The binder covers a surface of a TraR/DksA family transcriptional regulator from Bacteroidota, where the target's N-terminal helix lies beside short helices near its C-terminus. This surface combines exposed hydrophobic side chains with several lysines and arginines.

Target sequence: MKKTTDEIRLKVVAEIEKTEKTITKLEELSKPVTSTDAIGHVSRMNSINNDTVLAIPLNNAKIKLASLNKVMAQIGTDDFGKCLKCHKPIALGRILFRPQSLLCIKCAK

Starting design, a 94-residue minibinder: SLEEELEEKLEEAGLYEPIQQDPELRKIPKKALKAIRKSLKKVNKKEGKEVKDQMLELLVGFVEKYLEDKDINLKEAFKEIKENMPFIIREAQQ

In silico complex, binder last:
Amino acid sequence: MKKTTDEIRLKVVAEIEKTEKTITKLEELSKPVTSTDAIGHVSRMNSINNDTVLAIPLNNAKIKLASLNKVMAQIGTDDFGKCLKCHKPIALGRILFRPQSLLCIKCAK
Amino acid sequence: SLEEELEEKLEEAGLYEPIQQDPELRKIPKKALKAIRKSLKKVNKKEGKEVKDQMLELLVGFVEKYLEDKDINLKEAFKEIKENMPFIIREAQQ
């Protein structure tokens, strides 16, 4: 159990870093471009449409990061690996591939 | 069969219909289930049901991840699935 918990902790750390990079990238793409060097490839006059297109993936990434941070805080406690809704164990296979999991597959629908 | 059990889990997760619309995703269960059958031969019968269930949950988690980010390299994702199988077996034997 402790060895498996340490492996899960490493997966959570790696996924946090990846998700933070995704958020930074999406936020950068949502900002107006004022540089003449890049202005030919990006038009910020359509920024309302860009904000709409990027808002869903950006919000999803922020929710994922919040979930990962909560999992990180739970590792090593009795709450780790339990579904927040039904309180049953979350399948280990689900946790290994989706370390941000706070709900079992039935509750996550 | 493993195929039927996987389909049942995918339906419970709401993932069955999205997979039908993605030809690349439909190929993965065949290879993954073969790997699962091979792994189950190494596990005694008492632990085999638990190991099987957890490995099917691993596949469902992969499908969820792929549908969220279709830029995933499928060959590398399948390698990751296989690399997680020892953790499932180790935990079931404790």

At the start, binder helices 4 and 5 make most of the contacts, chiefly with the target's Ala91 to Arg98, while helix 1 reaches the target's C-terminal end. All structures and outcomes here are computed predictions, and none comes from an experiment. Each variant is built on the running best, initially the starting design, and compared with it.

The first variant is E12D/A77Q. Glu12 in binder helix 1 makes a backbone hydrogen bond to target Lys109, and Ala77 in helix 5 only grazes target Phe97. The variant is predicted to bind much more tightly and becomes the running best. Asp12 and Gln77 repeat the old contacts, while binder Arg90 no longer sits close to the like charge of target Lys3. Less repulsion may help, but the contacts do not explain so large a gain, and neither substitution can be credited alone.

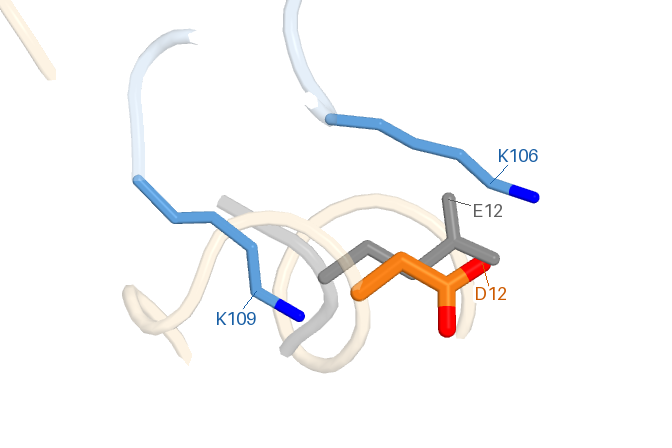
E12D beside target Lys106 and Lys109, with the old side chain in gray, the new one in orange and target residues in blue. These views use one predicted model apiece and draw its polar contacts as dashes; the discussion ignores those that don't recur across predictions.

E68D shortens an acidic side chain in helix 4 that forms a salt bridge with target Arg98. The result is predicted to bind more weakly. Asp68 still makes the bridge, so the longer glutamate may simply reach the arginine with better geometry.

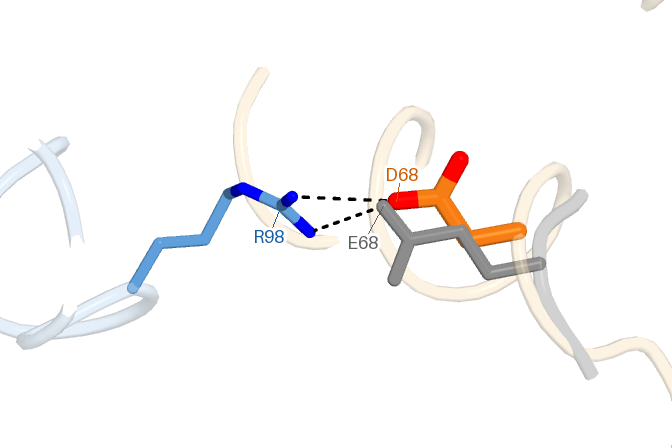
E68D with target Arg98.

R37K/Q77V changes Arg37 in helix 3, which has no lasting contact with the target, and Gln77, which brushes target Phe97. This pair is predicted to bind much more weakly, and the binder cannot be placed reliably on the target. Beta-branched valine may suit helix 5 less well than glutamine, though an effect of Lys37 cannot be excluded.

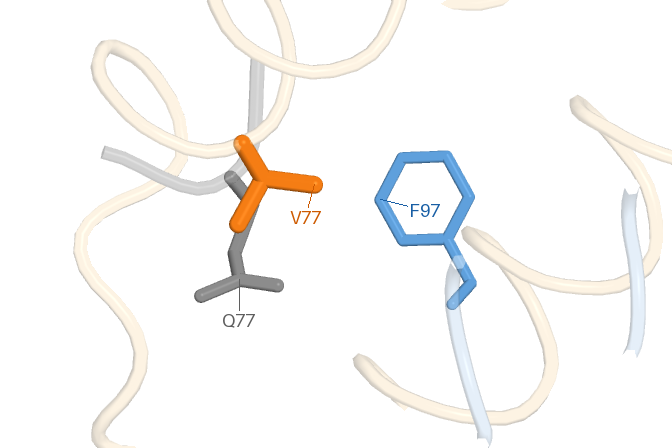
Q77V next to target Phe97.

V60I/F62L alters two hydrophobic residues in helix 4: Val60 rests against target Ile105, and Phe62 against target Phe97. Predicted binding is much weaker, with no dependable arrangement of the complex. Extra bulk at position 60, perhaps combined with the smaller side chain at 62, could disturb how the helix sits.

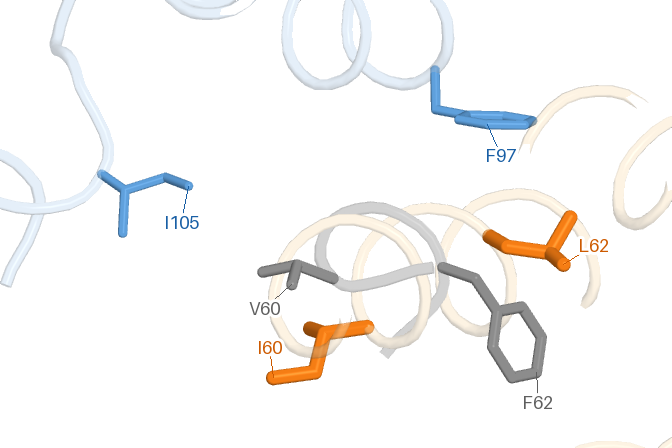
V60I/F62L with target Phe97 and Ile105.

L58V replaces the helix 4 leucine that lies across target Gly93 and Phe97. On its own, this substitution is predicted to make the design bind much more weakly, and the binding mode becomes uncertain. Glycine leaves room on a helix surface for a partner's side chain, and valine is probably too short to fill that space while also reaching the phenylalanine.

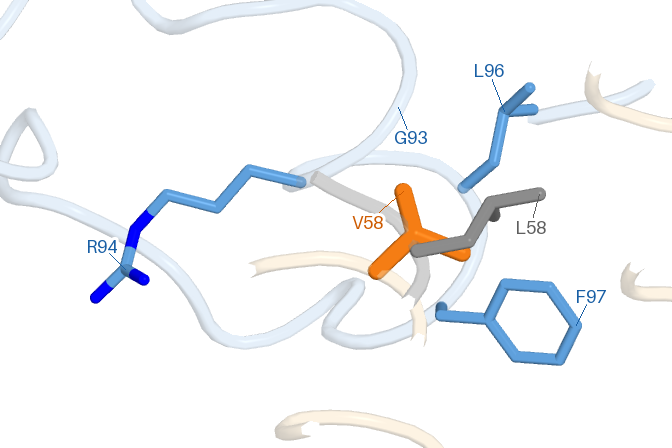
L58V facing target Gly93, Arg94, Leu96 and Phe97.

E91M acts near the end of helix 5, where Glu91 hydrogen-bonds to target Thr4 and touches target Met1 and Leu92. The variant is predicted to bind much more weakly. Met91 lies against Thr4 and Leu92 without the hydrogen bond; elsewhere, binder Phe87 gains contact with target Ile8 and binder Asn84 loses target Leu96. Hydrophobic contact apparently does not replace what the glutamate offers the target's N-terminal helix.

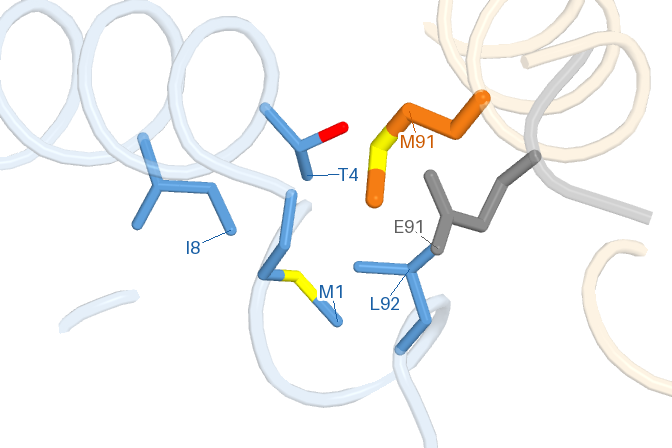
E91M among target Met1, Thr4, Ile8 and Leu92.

Q54R/E57T changes neighbouring turns of helix 4. Gln54 hydrogen-bonds to the backbone of target Leu92 and Gly93 and leans on Leu92, while Glu57 contacts target Ala91 and Gly93. Much weaker binding is predicted, and no trustworthy placement emerges. Arginine may fit poorly against backbone groups that suit a neutral amide, and threonine may weaken the helix, but the two effects are not separated.

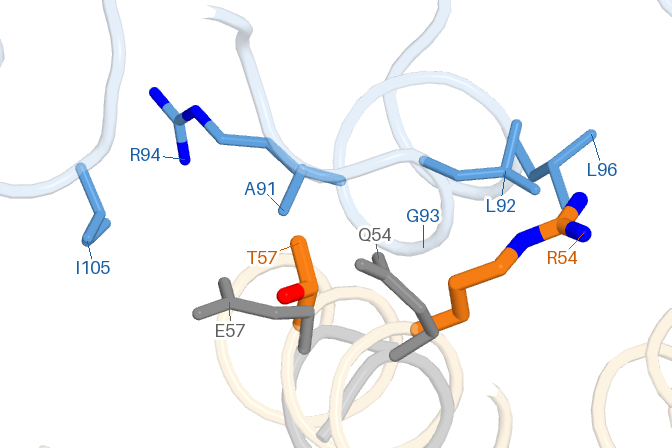
Q54R/E57T laid onto the earlier design's pose, near target Ala91, Leu92, Gly93 and Arg94.

E64Q/E91T neutralises two acids. Glu64 in helix 4 forms salt bridges with target Arg94 and Arg98 and touches target Ile105, and Glu91 bonds to target Thr4. This variant is predicted to bind much more weakly. Gln64 hydrogen-bonds to Arg94 and lies against Arg98, and Thr91 keeps the Thr4 bond and the contact with target Leu92. Since hydrogen bonding survives at both sites, lost negative charge is a plausible cause.

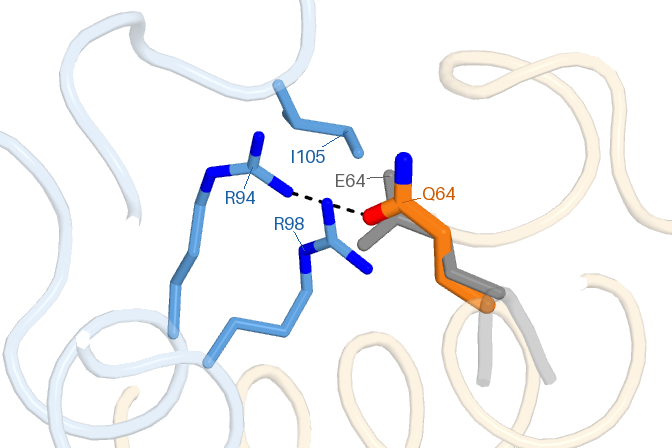
E64Q with target Arg94, Arg98 and Ile105.

Q54L/E68M puts hydrophobic side chains in place of Gln54, which bonds to the target backbone, and Glu68, which pairs with target Arg98. The prediction is for much weaker binding, with the binder's position unresolved. Neither new side chain can reproduce those polar interactions, and either loss could be responsible.

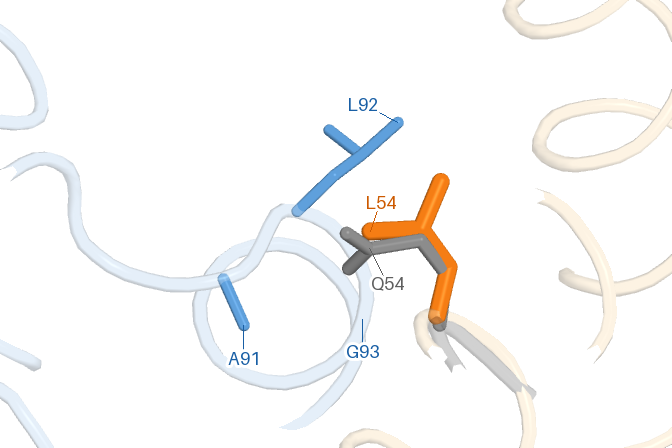
Q54L overlaid on the earlier design's pose, with target Ala91, Leu92 and Gly93.

N84V replaces a helix 5 asparagine that hydrogen-bonds to target Lys11 and touches target Leu96. It is predicted to bind more weakly. Val84 keeps only the Leu96 contact. Binder Asp12, Glu57 and Ile88 also lose their respective contacts with target Lys109, Gly93 and Leu96, so the cost may reflect a wider shift in this design as well as the missing bond.

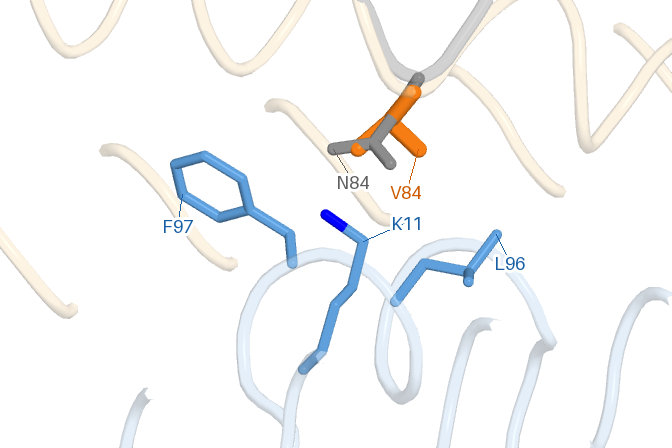
N84V beside target Lys11, Leu96 and Phe97.

Q54N/E57Q shortens the amide that bonds to the backbone of target Leu92 and Gly93, and removes the charge lying over target Ala91 and Gly93. The pair is predicted to bind more tightly and is carried forward. Asn54 preserves the backbone bonds, and Gln57 adds contact with target Arg94. Binder Lys65 gains a hydrogen bond to the backbone of target Phe97 and contact with target Arg98, although binder Arg90 again approaches target Lys3. Together the substitutions may let helix 4 settle more snugly.

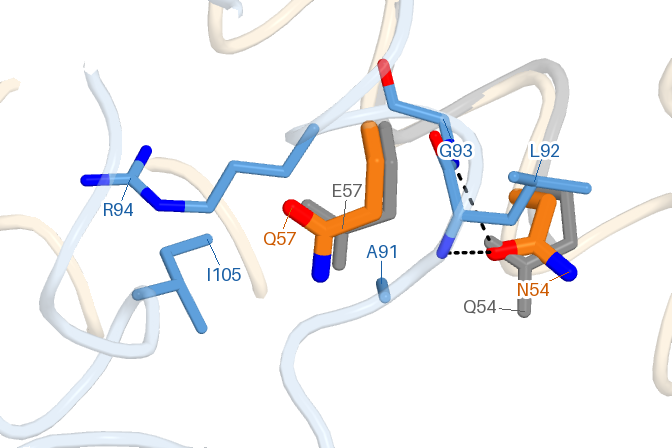
Q54N/E57Q with target Ala91, Leu92, Gly93, Arg94 and Ile105.

N54R/R90P changes the backbone-bonding Asn54 along with Arg90 in helix 5, which lies against target Lys3, hydrogen-bonds to target Thr4 and forms a salt bridge with target Glu7. The design is predicted to bind much more weakly and has no well-defined bound position. Proline probably disrupts the helix and cannot make those polar contacts, while arginine may be too large for position 54.

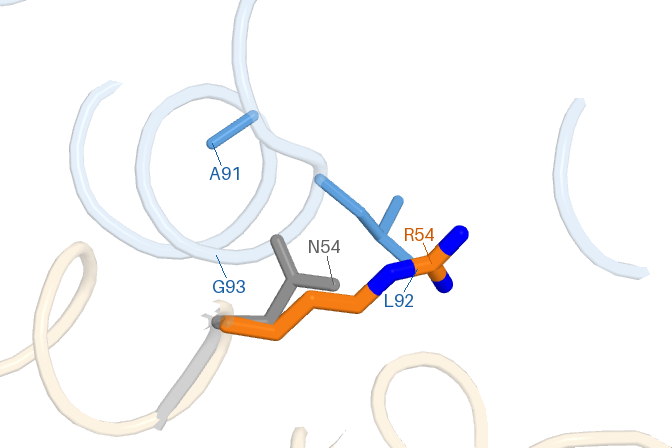
N54R placed on the earlier design's pose, beside target Ala91, Leu92 and Gly93.

D12Y/F62L replaces Asp12, which now rests on target Lys106, and Phe62, which contacts target Phe97. Predicted binding is about the same, and the running best stays. Tyr12 only skims target Ile105, Lys106 and Lys109, and Leu62 maintains the Phe97 contact. Binder Lys65 loses its backbone bond, and binder Arg90 leaves target Lys3. Leucine thus seems tolerable at 62, which casts suspicion on V60I in the earlier pair, although the backgrounds differ.

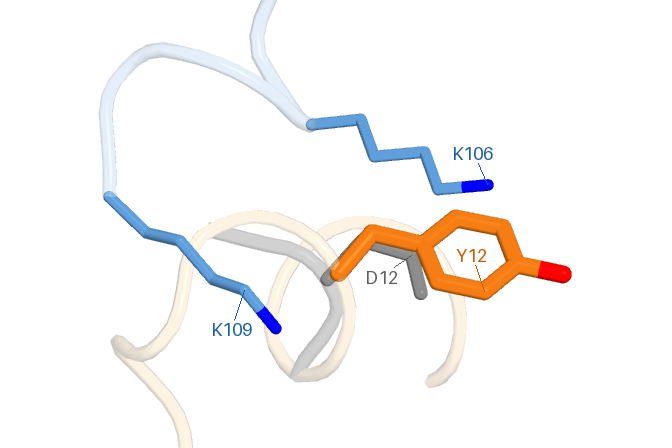
D12Y near target Lys106 and Lys109.

K65W exchanges the helix 4 lysine that bonds to the backbone of target Phe97 and lies along both Phe97 and Arg98. The variant is predicted to bind more weakly. Trp65 retains only the packing against Phe97, suggesting that a large ring does not make up for the hydrogen bond and the Arg98 contact.

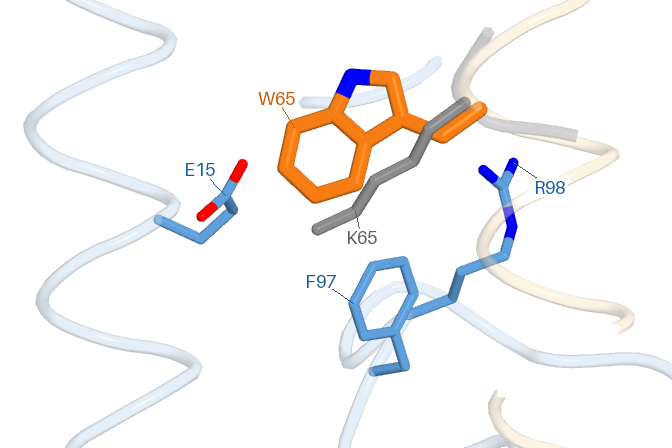
K65W with target Glu15, Phe97 and Arg98.

F87I changes a helix 5 phenylalanine that, in the running best, touches target Glu7. This design is predicted to bind more tightly and becomes the running best. Ile87 contacts both Glu7 and target Leu96, and binder Glu91 gains packing against target Thr4. The smaller aliphatic side chain probably fits better between the two target helices.

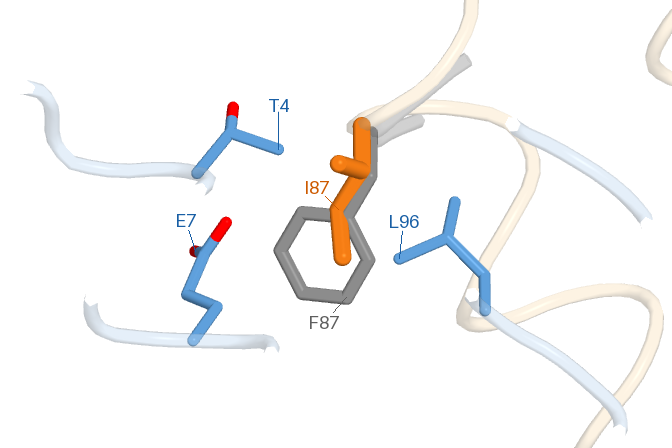
F87I beside target Thr4, Glu7 and Leu96.

K65R/N84V alters two hydrogen-bonding residues: Lys65, which reaches the backbone of target Phe97, and Asn84, which reaches target Lys11. It is predicted to bind about as tightly as the running best and is not kept. Arg65 preserves the backbone bond but brings its charge near target Arg98. Val84 touches target Leu96 without the Lys11 bond, and binder Ile88 loses Leu96. Either Arg65 offsets the cost seen earlier for valine, or the newer background tolerates it better.

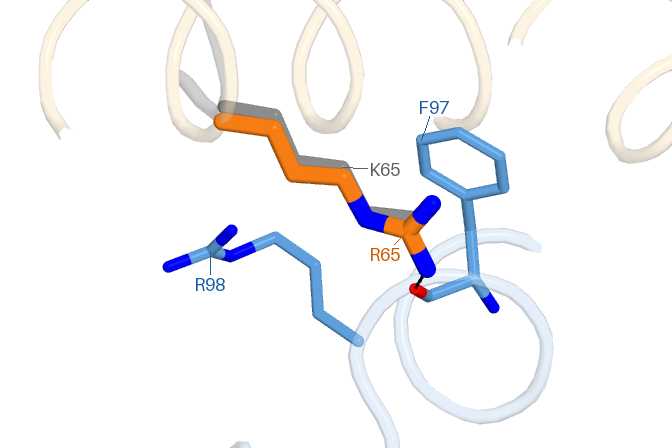
K65R with target Phe97 and Arg98.

D12E restores the original glutamate where Asp12 contacts target Lys106. Predicted binding is essentially unchanged, so Asp12 stays. Glu12 touches target Ile105 as well as Lys106. This indifference hints that A77Q mattered more in the first variant, though that substitution is never tested alone.

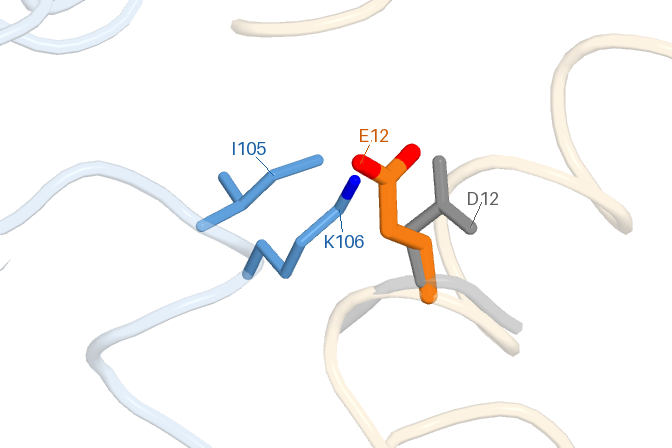
D12E next to target Ile105 and Lys106.

N54H/E64T replaces Asn54, with its bonds to the backbone of target Leu92 and Gly93, and Glu64, with its salt bridges to target Arg94 and Arg98. The variant is predicted to bind much more weakly. His54 still touches Leu92 and Thr64 still touches Arg98, but those polar interactions are gone. Binder Asp12 also loses target Lys106, and binder Gln57 loses target Arg94 and Ile105. Removing both polar anchors probably loosens helix 4.

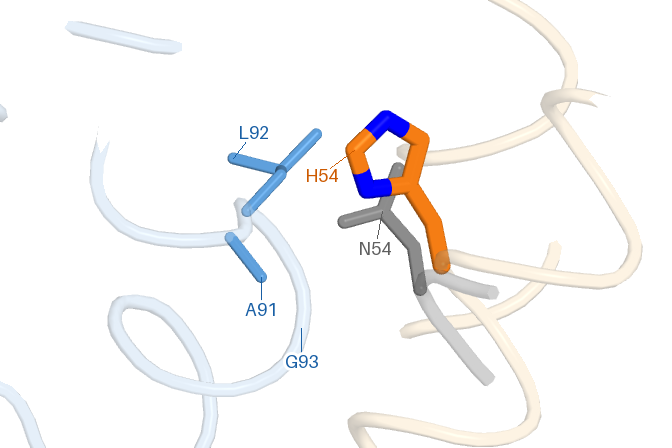
N54H with target Ala91, Leu92 and Gly93.

The best design overall carries E12D/Q54N/E57Q/A77Q/F87I. It is predicted to bind much more tightly than the starting design, and its interface is modelled with confidence.

Final sequence: SLEEELEEKLEDAGLYEPIQQDPELRKIPKKALKAIRKSLKKVNKKEGKEVKDNMLQLLVGFVEKYLEDKDINLKEQFKEIKENMPIIIREAQQ

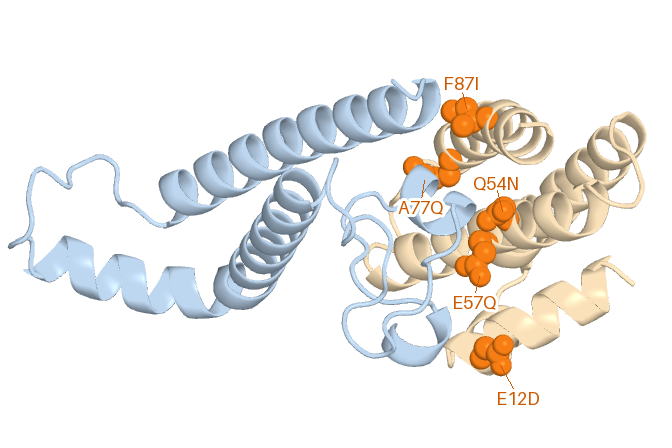
The final complex, with the target in pale blue, the binder in pale orange and side chains that differ from the start as orange spheres.

Against this target, the predictions favor a hydrophobic centre held in place by polar contacts. Binder Leu58, Phe62 and Ile81 gather around target Phe97, with Leu58 also covering target Gly93, while binder Ile87 and Ile88 meet target Leu96. Position 58 prefers leucine to valine, position 87 prefers isoleucine to phenylalanine, and position 62 can accept leucine in at least one background.

Around that centre, they favor a neutral amide at binder position 54 for the backbone of target Leu92 and Gly93, best as Asn54 together with Gln57. Glutamates suit positions 64 and 68, facing the target's arginines, and position 91, facing target Thr4. Position 65 does well with a long basic side chain that bonds to the backbone of target Phe97. Binder Asn84 is the safer choice opposite target Lys11, and Gln77 is worth keeping although its role is unexplained, whereas position 12 is permissive. The predictions argue against removing the interface glutamates at 64, 68 and 91 or placing tryptophan at 65, and, on the evidence of paired substitutions only, against giving up the amide at 54 or introducing isoleucine at 60, valine at 77 or proline at 90.